The target is a RelE/ParE family toxin of a type II toxin-antitoxin system from the Telluria group: MVRWSLAAAKLLAQTLEHIDTQDPGTALIIMQRVQSALDLIVLHPALGTPTTRPGIRWFAIPKTGHLIEYRAGKTGITVTRWARQARRRKG

The starting binder is a nanobody (VHH): QVQLQESGGGLVQAGGSLRLSCAASGSIFSIYIAGWYRQAPGKQRELVAHSSSGGKTLYADSVKGRFTISRDNAKNTVYLQMNSLKPEDTAVYYCNAIIFPTDREGELYWGQGTQVTVSS

Modelled complex:
């Protein structure tokens, strides 16, 4: 089972719309990769990296430059945050 | 209990058209993100069309210009209009959607799939 906070779903939608404006075709590929990552995390909830908040993990979605934060529960995961993956800017 | 039900699949000759429907039932505040996926035998499932609650639509290059995703929020139904069908479009088509039963938290649902077969 995969649940989404409204905030995370909204940010994902906004990101896809922005990317499609800049690079048509890429947004659908990113959404495909998001879905593939969710399929994997549902089967293996411990794959994400723990955060300092109990029960919250993050997972960088391959080839998207973005990550999700999620909470693993008894029956599945809840995606709580969609975010751009940080890069080192001073180096 | 929310459920998604696909319909509209079938056998069609190349060049023909089909309209798939994905009807959501149950307690629904909104359908937020919806997509159509397809899976041919021996292949991985692929996303072919995507719709957001803001009305933006996205398409795979292989279907762009031929397929149109749309929605009717009053009927809680998402559609895929498939024109100029080709044999390589033969697959089981699945819809999914993030459905919010209230304005707080949504859940991702999948339909059971509907077969589309395009003969040459």
């Amino acid at each position: 089972m995969v649940r989404w906070s409204l905030a995370a779903a909204k940010l994902l939608a906004q990101t896809l719309e922005h990317i499609d404006t800049q690079d048509p075709g890429t947004a659908l590929i990113i959404m495909q990769r998001v879905q593939s990552a969710l399929d994997l995390i549902v089967l293996h909830p411990a794959l994400g990296t723990p955060t300092t908040r109990p029960g919250i993990r993050w997972f960088a979605i391959p080839k998207t430059g973005h990550l999700i934060e999620y909470r693993a529960g008894k029956t599945g995961i809840t995606v709580t945050r969609w975010a751009r993956q940080a890069r080192r800017r001073k180096g | 209990q929310v459920q998604l039900q696909e319909s509209g699949g079938g056998l069609v000759q190349a060049g023909g058209s089909l309209r798939l429907s994905c009807a959501a039932s149950g307690s629904i505040f909104s359908i937020y993100i919806a997509g159509w996926y397809r899976q041919a035998p021996g292949k991985q499932r692929e996303l072919v069309a995507h719709s957001s609650s803001g009305g933006k639509t996205l398409y795979a290059d292989s279907v762009k210009g031929r397929f149109t995703i749309s929605r009717d929020n009053a009927k809680n139904t998402v559609y895929l209009q498939m024109n100029s069908l080709k044999p390589e479009d033969t697959a089981v088509y699945y819809c999914n959607a993030i459905i919010f039963p209230t304005d707080r938290e949504g859940e991702l649902y999948w339909g059971q799939g509907t077969q589309v077969t395009v003969s040459s």

The site spans the target's N-terminal strand, M1 to S5, and helical surfaces from L6 to D39. The binder's CDR3 runs along the strand, while CDR1, CDR2 and the framework meet the helices. Numbering is sequential along each chain, with no antibody scheme.

All structures and binding effects here are computed, not measured. Mutations are always in the binder, and each variant is compared with its parent, the best design so far.

Binder Y32, in CDR1, rests on target L6, A9 and K10. If Y32→F were the only change, would binding stay the same?

Result: No, predicted binding increases, and this variant becomes the parent. F32 touches target A9, K10 and A13. A ring without a hydroxyl probably suits this alanine-rich helix face better.

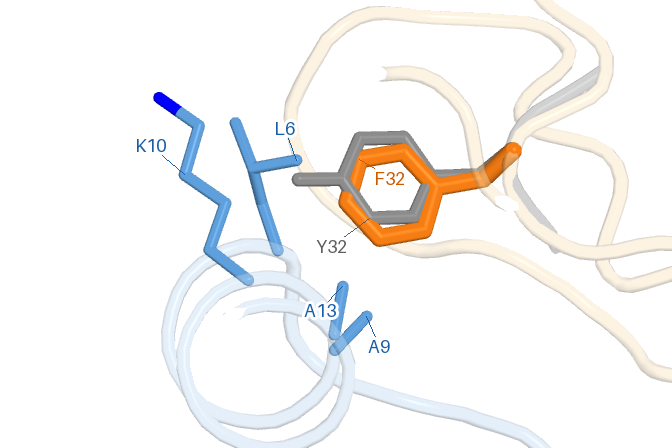
Y32→F beside target L6, A9, K10 and A13, with the old side chain gray, the new one orange and target residues blue. The close-ups each come from a single predicted structure, whose polar contacts are dashed; the text counts only contacts that most of the models share.

Binder S52 hydrogen-bonds to target E17, G54 has no steady partner, N96 grazes target Q35, and F100 covers target S5, L6 and A9. Assume S52→G, G54→S, N96→D and F100→D are introduced. Is binding predicted to drop?

Result: Yes, sharply, and the binder cannot be placed reliably. Trading an aromatic ring for a charge on a largely nonpolar patch is a plausible cause, though it is not isolated.

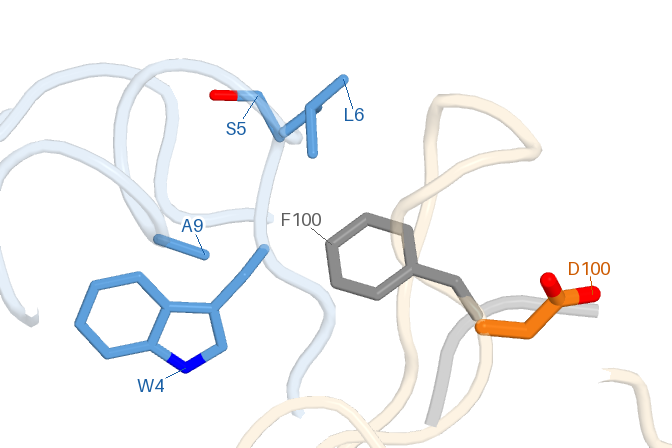
F100→D beside target W4, S5, L6 and A9.

Binder G106 pairs its backbone with target W4, while E107 touches target M1 and forms a salt bridge with target R3. Does the binder do better with G106→S and E107→Q, plus S52→N and F100→Y at the contacts just described?

Result: No, it is predicted to do far worse. No trustworthy pose emerges, so the loss cannot be traced to any contact.

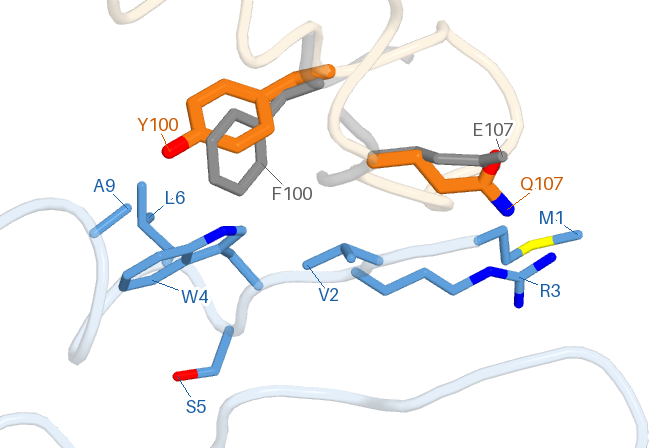
F100→Y and E107→Q, overlaid on the parent's pose, beside target M1 to L6 and A9.

Binder K56, in CDR2, lies against target E17 and forms a salt bridge with target D20. What consequence does K56→R have?

Result: Essentially none is predicted, and the parent stays. Arginine keeps the bridge, though not the E17 contact, so either positive side chain seems to serve.

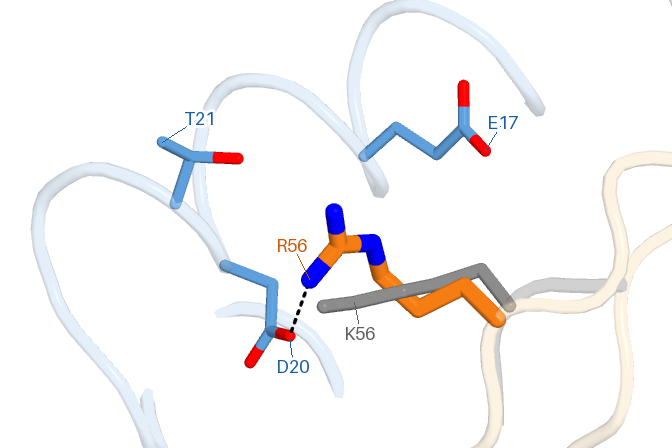
K56→R beside target E17, D20 and T21.

Binder F29 has no lasting target contact, K56 pairs with target D20, and E107 meets target M1 and R3. With F29→R, K56→R and E107→T, would binding remain the same?

Result: No, predicted binding rises, and all three are carried forward. R29 stays off the interface, R56 touches target E17 and bridges to D20, and T107 keeps only target M1. The salt bridge to target R3 appears dispensable, but the contacts do not clearly explain the gain.

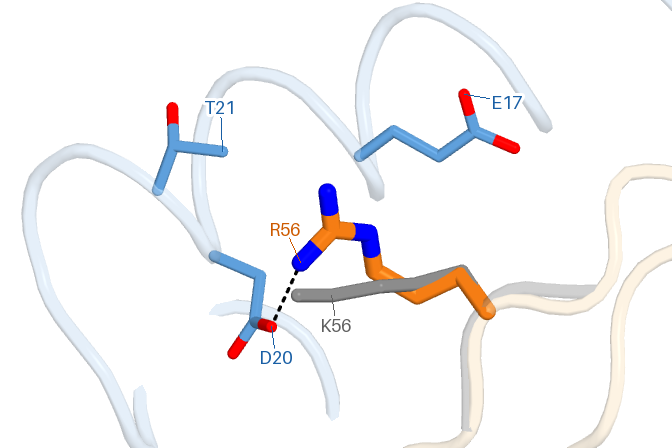
K56→R near target E17, D20 and T21.

In CDR3, I98 leans on target W4, D103 brushes target L6, and L108 holds target V2 through both backbone and side chain. Suppose I98→E, D103→G and L108→M are made. Is binding predicted to fall?

Result: Yes, steeply. These contacts persist and M108 also reaches target W4; binder T107 gains target R3, while F100 loses target S5. The cost may lie in partly burying glutamate's charge against tryptophan.

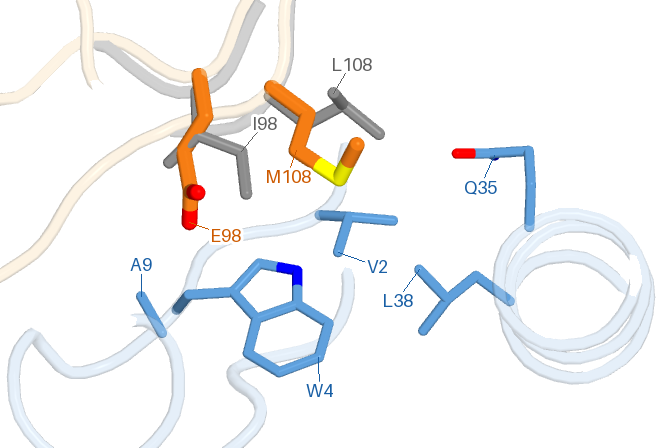
L108→M and I98→E among target V2, W4, A9, Q35 and L38.

Binder S53, in CDR2, makes no steady contact with the target. Is binding better with S53→N?

Result: No, it is predicted to be about the same, and the parent is kept. Asparagine finds no partner either, which probably explains the indifference.

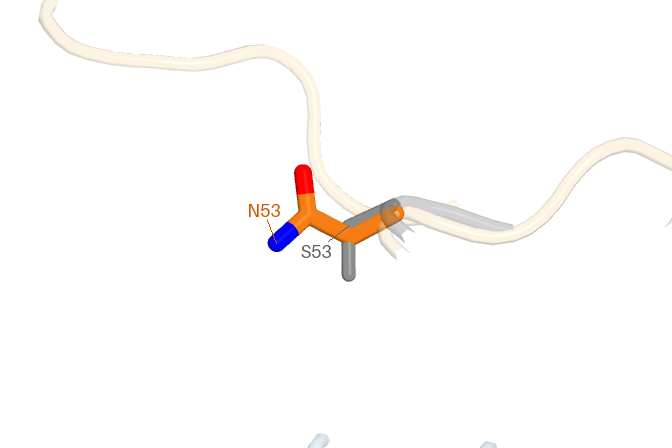
S53→N, with no target residue near enough to draw.

Its neighbor G54 also lacks a steady partner. What does G54→S do to binding?

Result: Predicted binding is essentially unchanged, so the mutation is left behind. Serine only grazes target E17, apparently too lightly to matter.

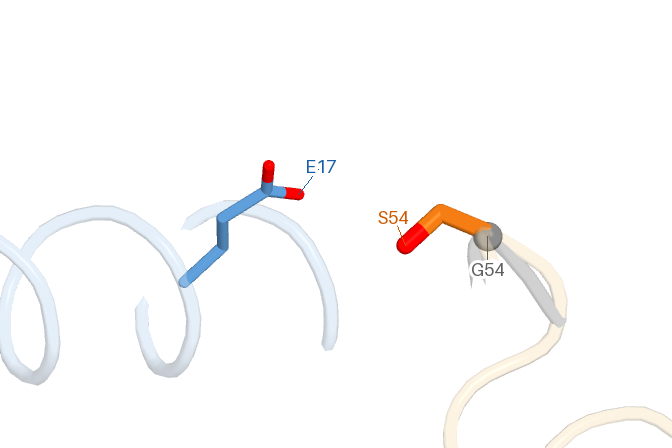
G54→S beside target E17.

Binder I98 sits against target W4. If I98→V were the only difference, would binding hold steady?

Result: Yes, the prediction is about level, and the parent stands. Valine still meets W4, and binder H50 picks up target L16. A slightly smaller nonpolar side chain seems adequate here.

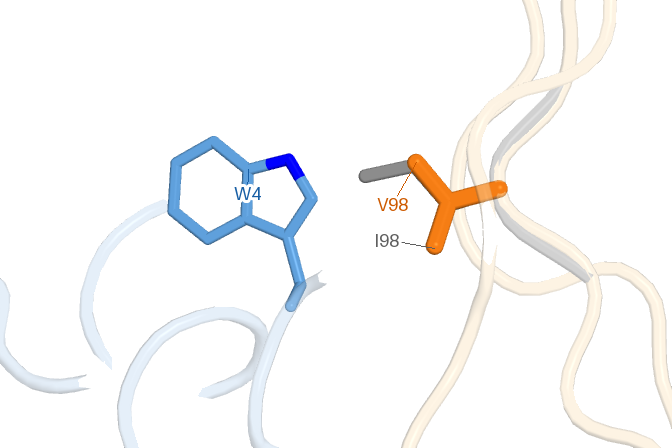
I98→V beside target W4.

Binder Y59, in CDR2, only skims target L28. Assume Y59→L is introduced. Is binding expected to drop?

Result: No, it is expected to stay level, and the parent is retained. Leucine's contact is just as faint, suggesting that the ring contributes little to the interface.

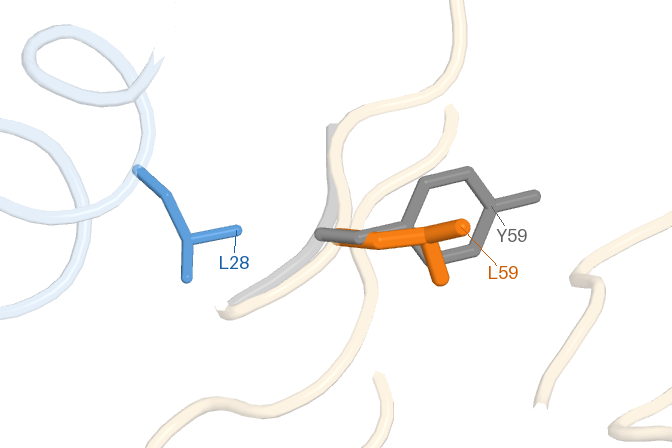
Y59→L beside target L28.

Binder R104, in CDR3, shares a backbone hydrogen bond with target L6. Does R104→V improve binding?

Result: No, modelled binding is about the same, and R104 stays. Valine preserves the bond, as many side chains can when only main-chain atoms take part.

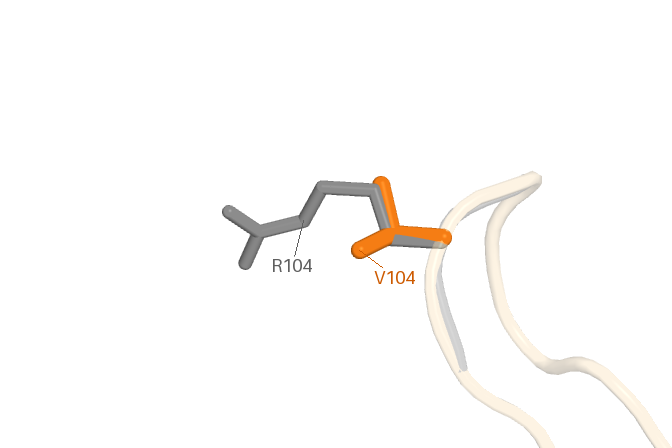
R104→V, with no target residue within drawing distance.

Binder F32 covers target A9, K10 and A13; R56 meets target E17 and D20; and L58 lies among target D20, A27 and L28. What follows from F32→Y, R56→K and L58→K?

Result: Predicted binding becomes much weaker, with no dependable pose. The first two mutations restore starting residues, so suspicion falls on lysine's charge near nonpolar target A27 and L28, perhaps compounded by the loss of F32.

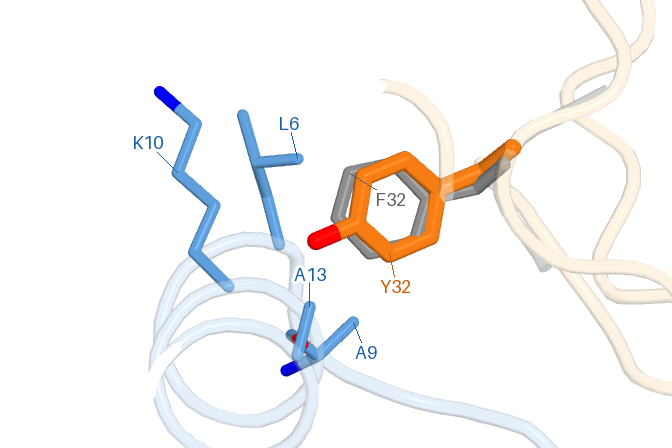
F32→Y, overlaid on the parent's pose, beside target L6, A9, K10 and A13.

In this parent, S52 has no steady contact, I98 touches target W4, and F100 spans target S5, L6 and A9. Would binding be the same with S52→L, I98→E and F100→Y?

Result: No, it is predicted to decrease greatly, and the binder's placement is uncertain. Both I98→E and F100→Y appear in earlier large losses, hinting that added polarity is unwelcome here, although neither is tested alone.

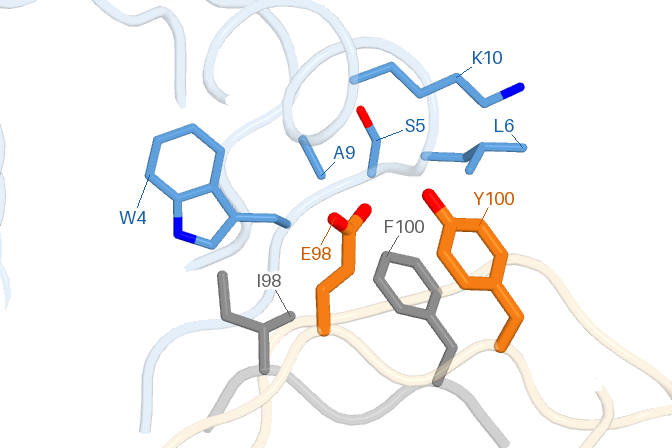
F100→Y and I98→E beside target W4, S5, L6, A9 and K10.

Binder L58 contacts target D20, A27 and L28, D103 grazes target L6, and T107 rests on target M1. Given L58→V, D103→E and T107→I, is binding predicted to drop?

Result: Yes, by a lot. V58 exchanges target A27 for P24, while the other two keep their contacts. The binder even gains contacts with target A13 and E17. Valine may be too short for its niche, but the contacts alone do not account for so large a loss.

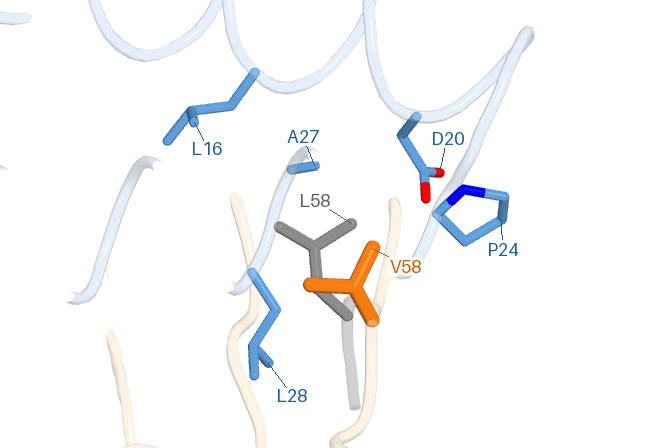
L58→V among target L16, D20, P24, A27 and L28.

Binder L58 occupies that same niche, while G106 and L108 pair with the target strand at W4 and V2. Is binding better with L58→F, G106→F and L108→G?

Result: No, it is computed to be far worse. F58 adds target L16, and both backbone bonds survive, but G108 has no side chain to lay on target V2. F106 now covers target W4, L6 and A9, while binder F100 loses target S5, L6 and A9. The new ring may be displacing a more useful one.

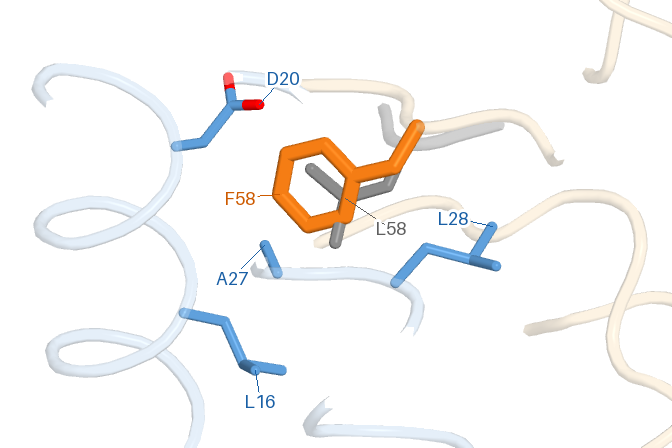
L58→F among target L16, D20, A27 and L28.

Binder L58 and, faintly, Y59 meet target L28; F100 covers the patch around target L6; and L108 holds target V2. What is the effect of L58→F, Y59→F, F100→L and L108→I?

Result: Predicted binding becomes far weaker, and no convincing pose is found. Every replacement is hydrophobic, so shape probably matters as well as polarity, though no single mutation can be blamed.

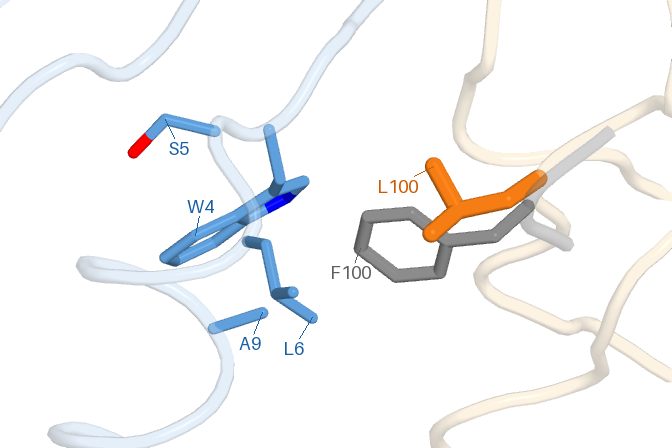
F100→L, overlaid on the parent's pose, beside target W4, S5, L6 and A9.

Binder S53 and G54 lack steady partners, L58 touches target D20, A27 and L28, and I98 meets target W4. With S53→N, G54→T, L58→M and I98→L, would binding stay the same?

Result: No, predicted binding increases, and this variant becomes the parent. T54 hydrogen-bonds to target E17, binder S52 settles against that glutamate, and N53 brushes target A13 and E17. M58 reaches target L16, E17, D20 and A27, while L98 keeps target W4. The new hydrogen bond and methionine's flexible reach may both help, but the credit belongs to the set.

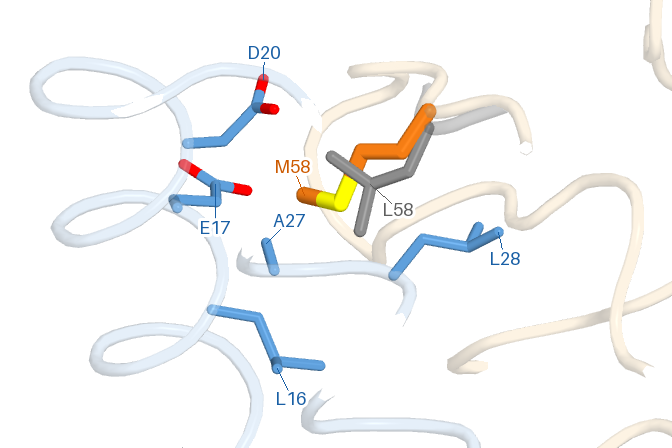
L58→M among target L16, E17, D20, A27 and L28.

Binder E105, in CDR3, lightly touches target R3, W4, S5 and T78. Assume E105→M is made. Is binding predicted to decline?

Result: No, it is predicted to stay level, and the parent remains. Methionine lies more firmly against the same residues, so closer contact need not bring a gain.

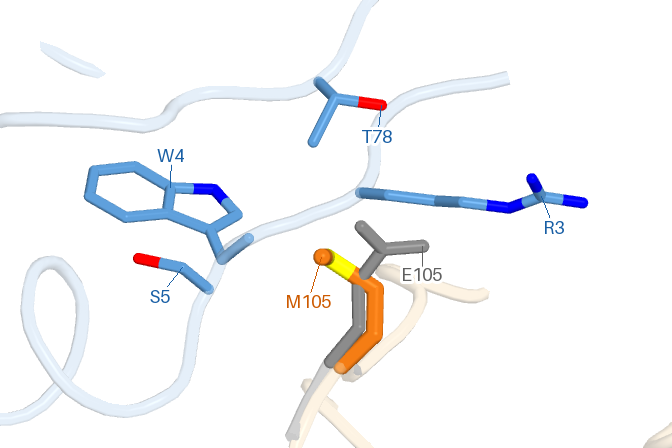
E105→M beside target R3, W4, S5 and T78.

Binder F32 now covers target L6, A9, K10 and A13, and F100 covers target S5, L6 and A9. Y59 skims target L28, and R104 bonds to the backbone of target L6. Does the binder do better with F32→L, Y59→Q, F100→L and R104→K?

Result: No, predicted binding is far worse. L32 retains only target A9 and L100 only target L6, while Q59 and K104 behave like their predecessors. Binder M58 loses target E17, though L98 gains target A9 and E105 gains target W4. Leucines probably cannot cover the helix as the broad rings do.

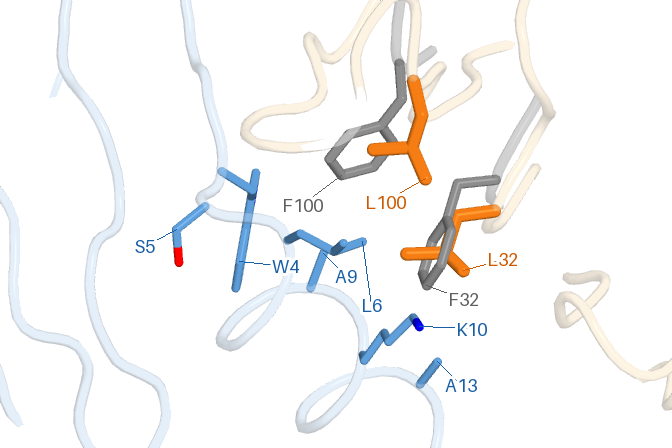
F32→L and F100→L beside target W4, S5, L6, A9, K10 and A13.

The best design overall carries F29→R, Y32→F, S53→N, G54→T, K56→R, L58→M, I98→L and E107→T. It is predicted to bind far better than the starting nanobody, with a confidently modelled interface.

Its sequence is: QVQLQESGGGLVQAGGSLRLSCAASGSIRSIFIAGWYRQAPGKQRELVAHSSNTGRTMYADSVKGRFTISRDNAKNTVYLQMNSLKPEDTAVYYCNALIFPTDREGTLYWGQGTQVTVSS

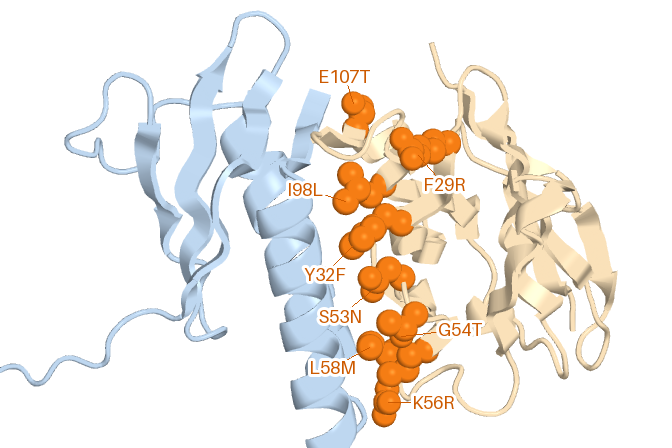
The whole final complex, with the target pale blue, the binder pale orange and side chains that differ from the start as orange spheres.

Against this target, the predictions favor phenylalanines at binder positions 32 and 100, covering the helix around target L6 and A9, and an aliphatic residue at 98 against target W4. Only Y32→F shows a predicted gain by itself. In CDR2, the favored combination places small hydroxyl side chains at 52 and 54 for target E17, a positive charge at 56 for target D20, and methionine, or otherwise leucine, at 58.

Binder positions 104, 106 and 108 supply backbone bonds to target L6, W4 and V2, with glycine at 106 and leucine at 108 in the best design. Framework Y37, R45, L47 and W110, with H50 of CDR2, contact the target from L28 to D39, but their alternatives are untested. Binder positions 53, 59, 104 and 105 tolerate the single mutations tried.

The predictions argue against charge at binder positions 58, 98 or 100, valine or phenylalanine at 58, any tested replacement of F100, and added bulk at 106 or a missing side chain at 108. These warnings are inferences, since each comes from variants with several mutations.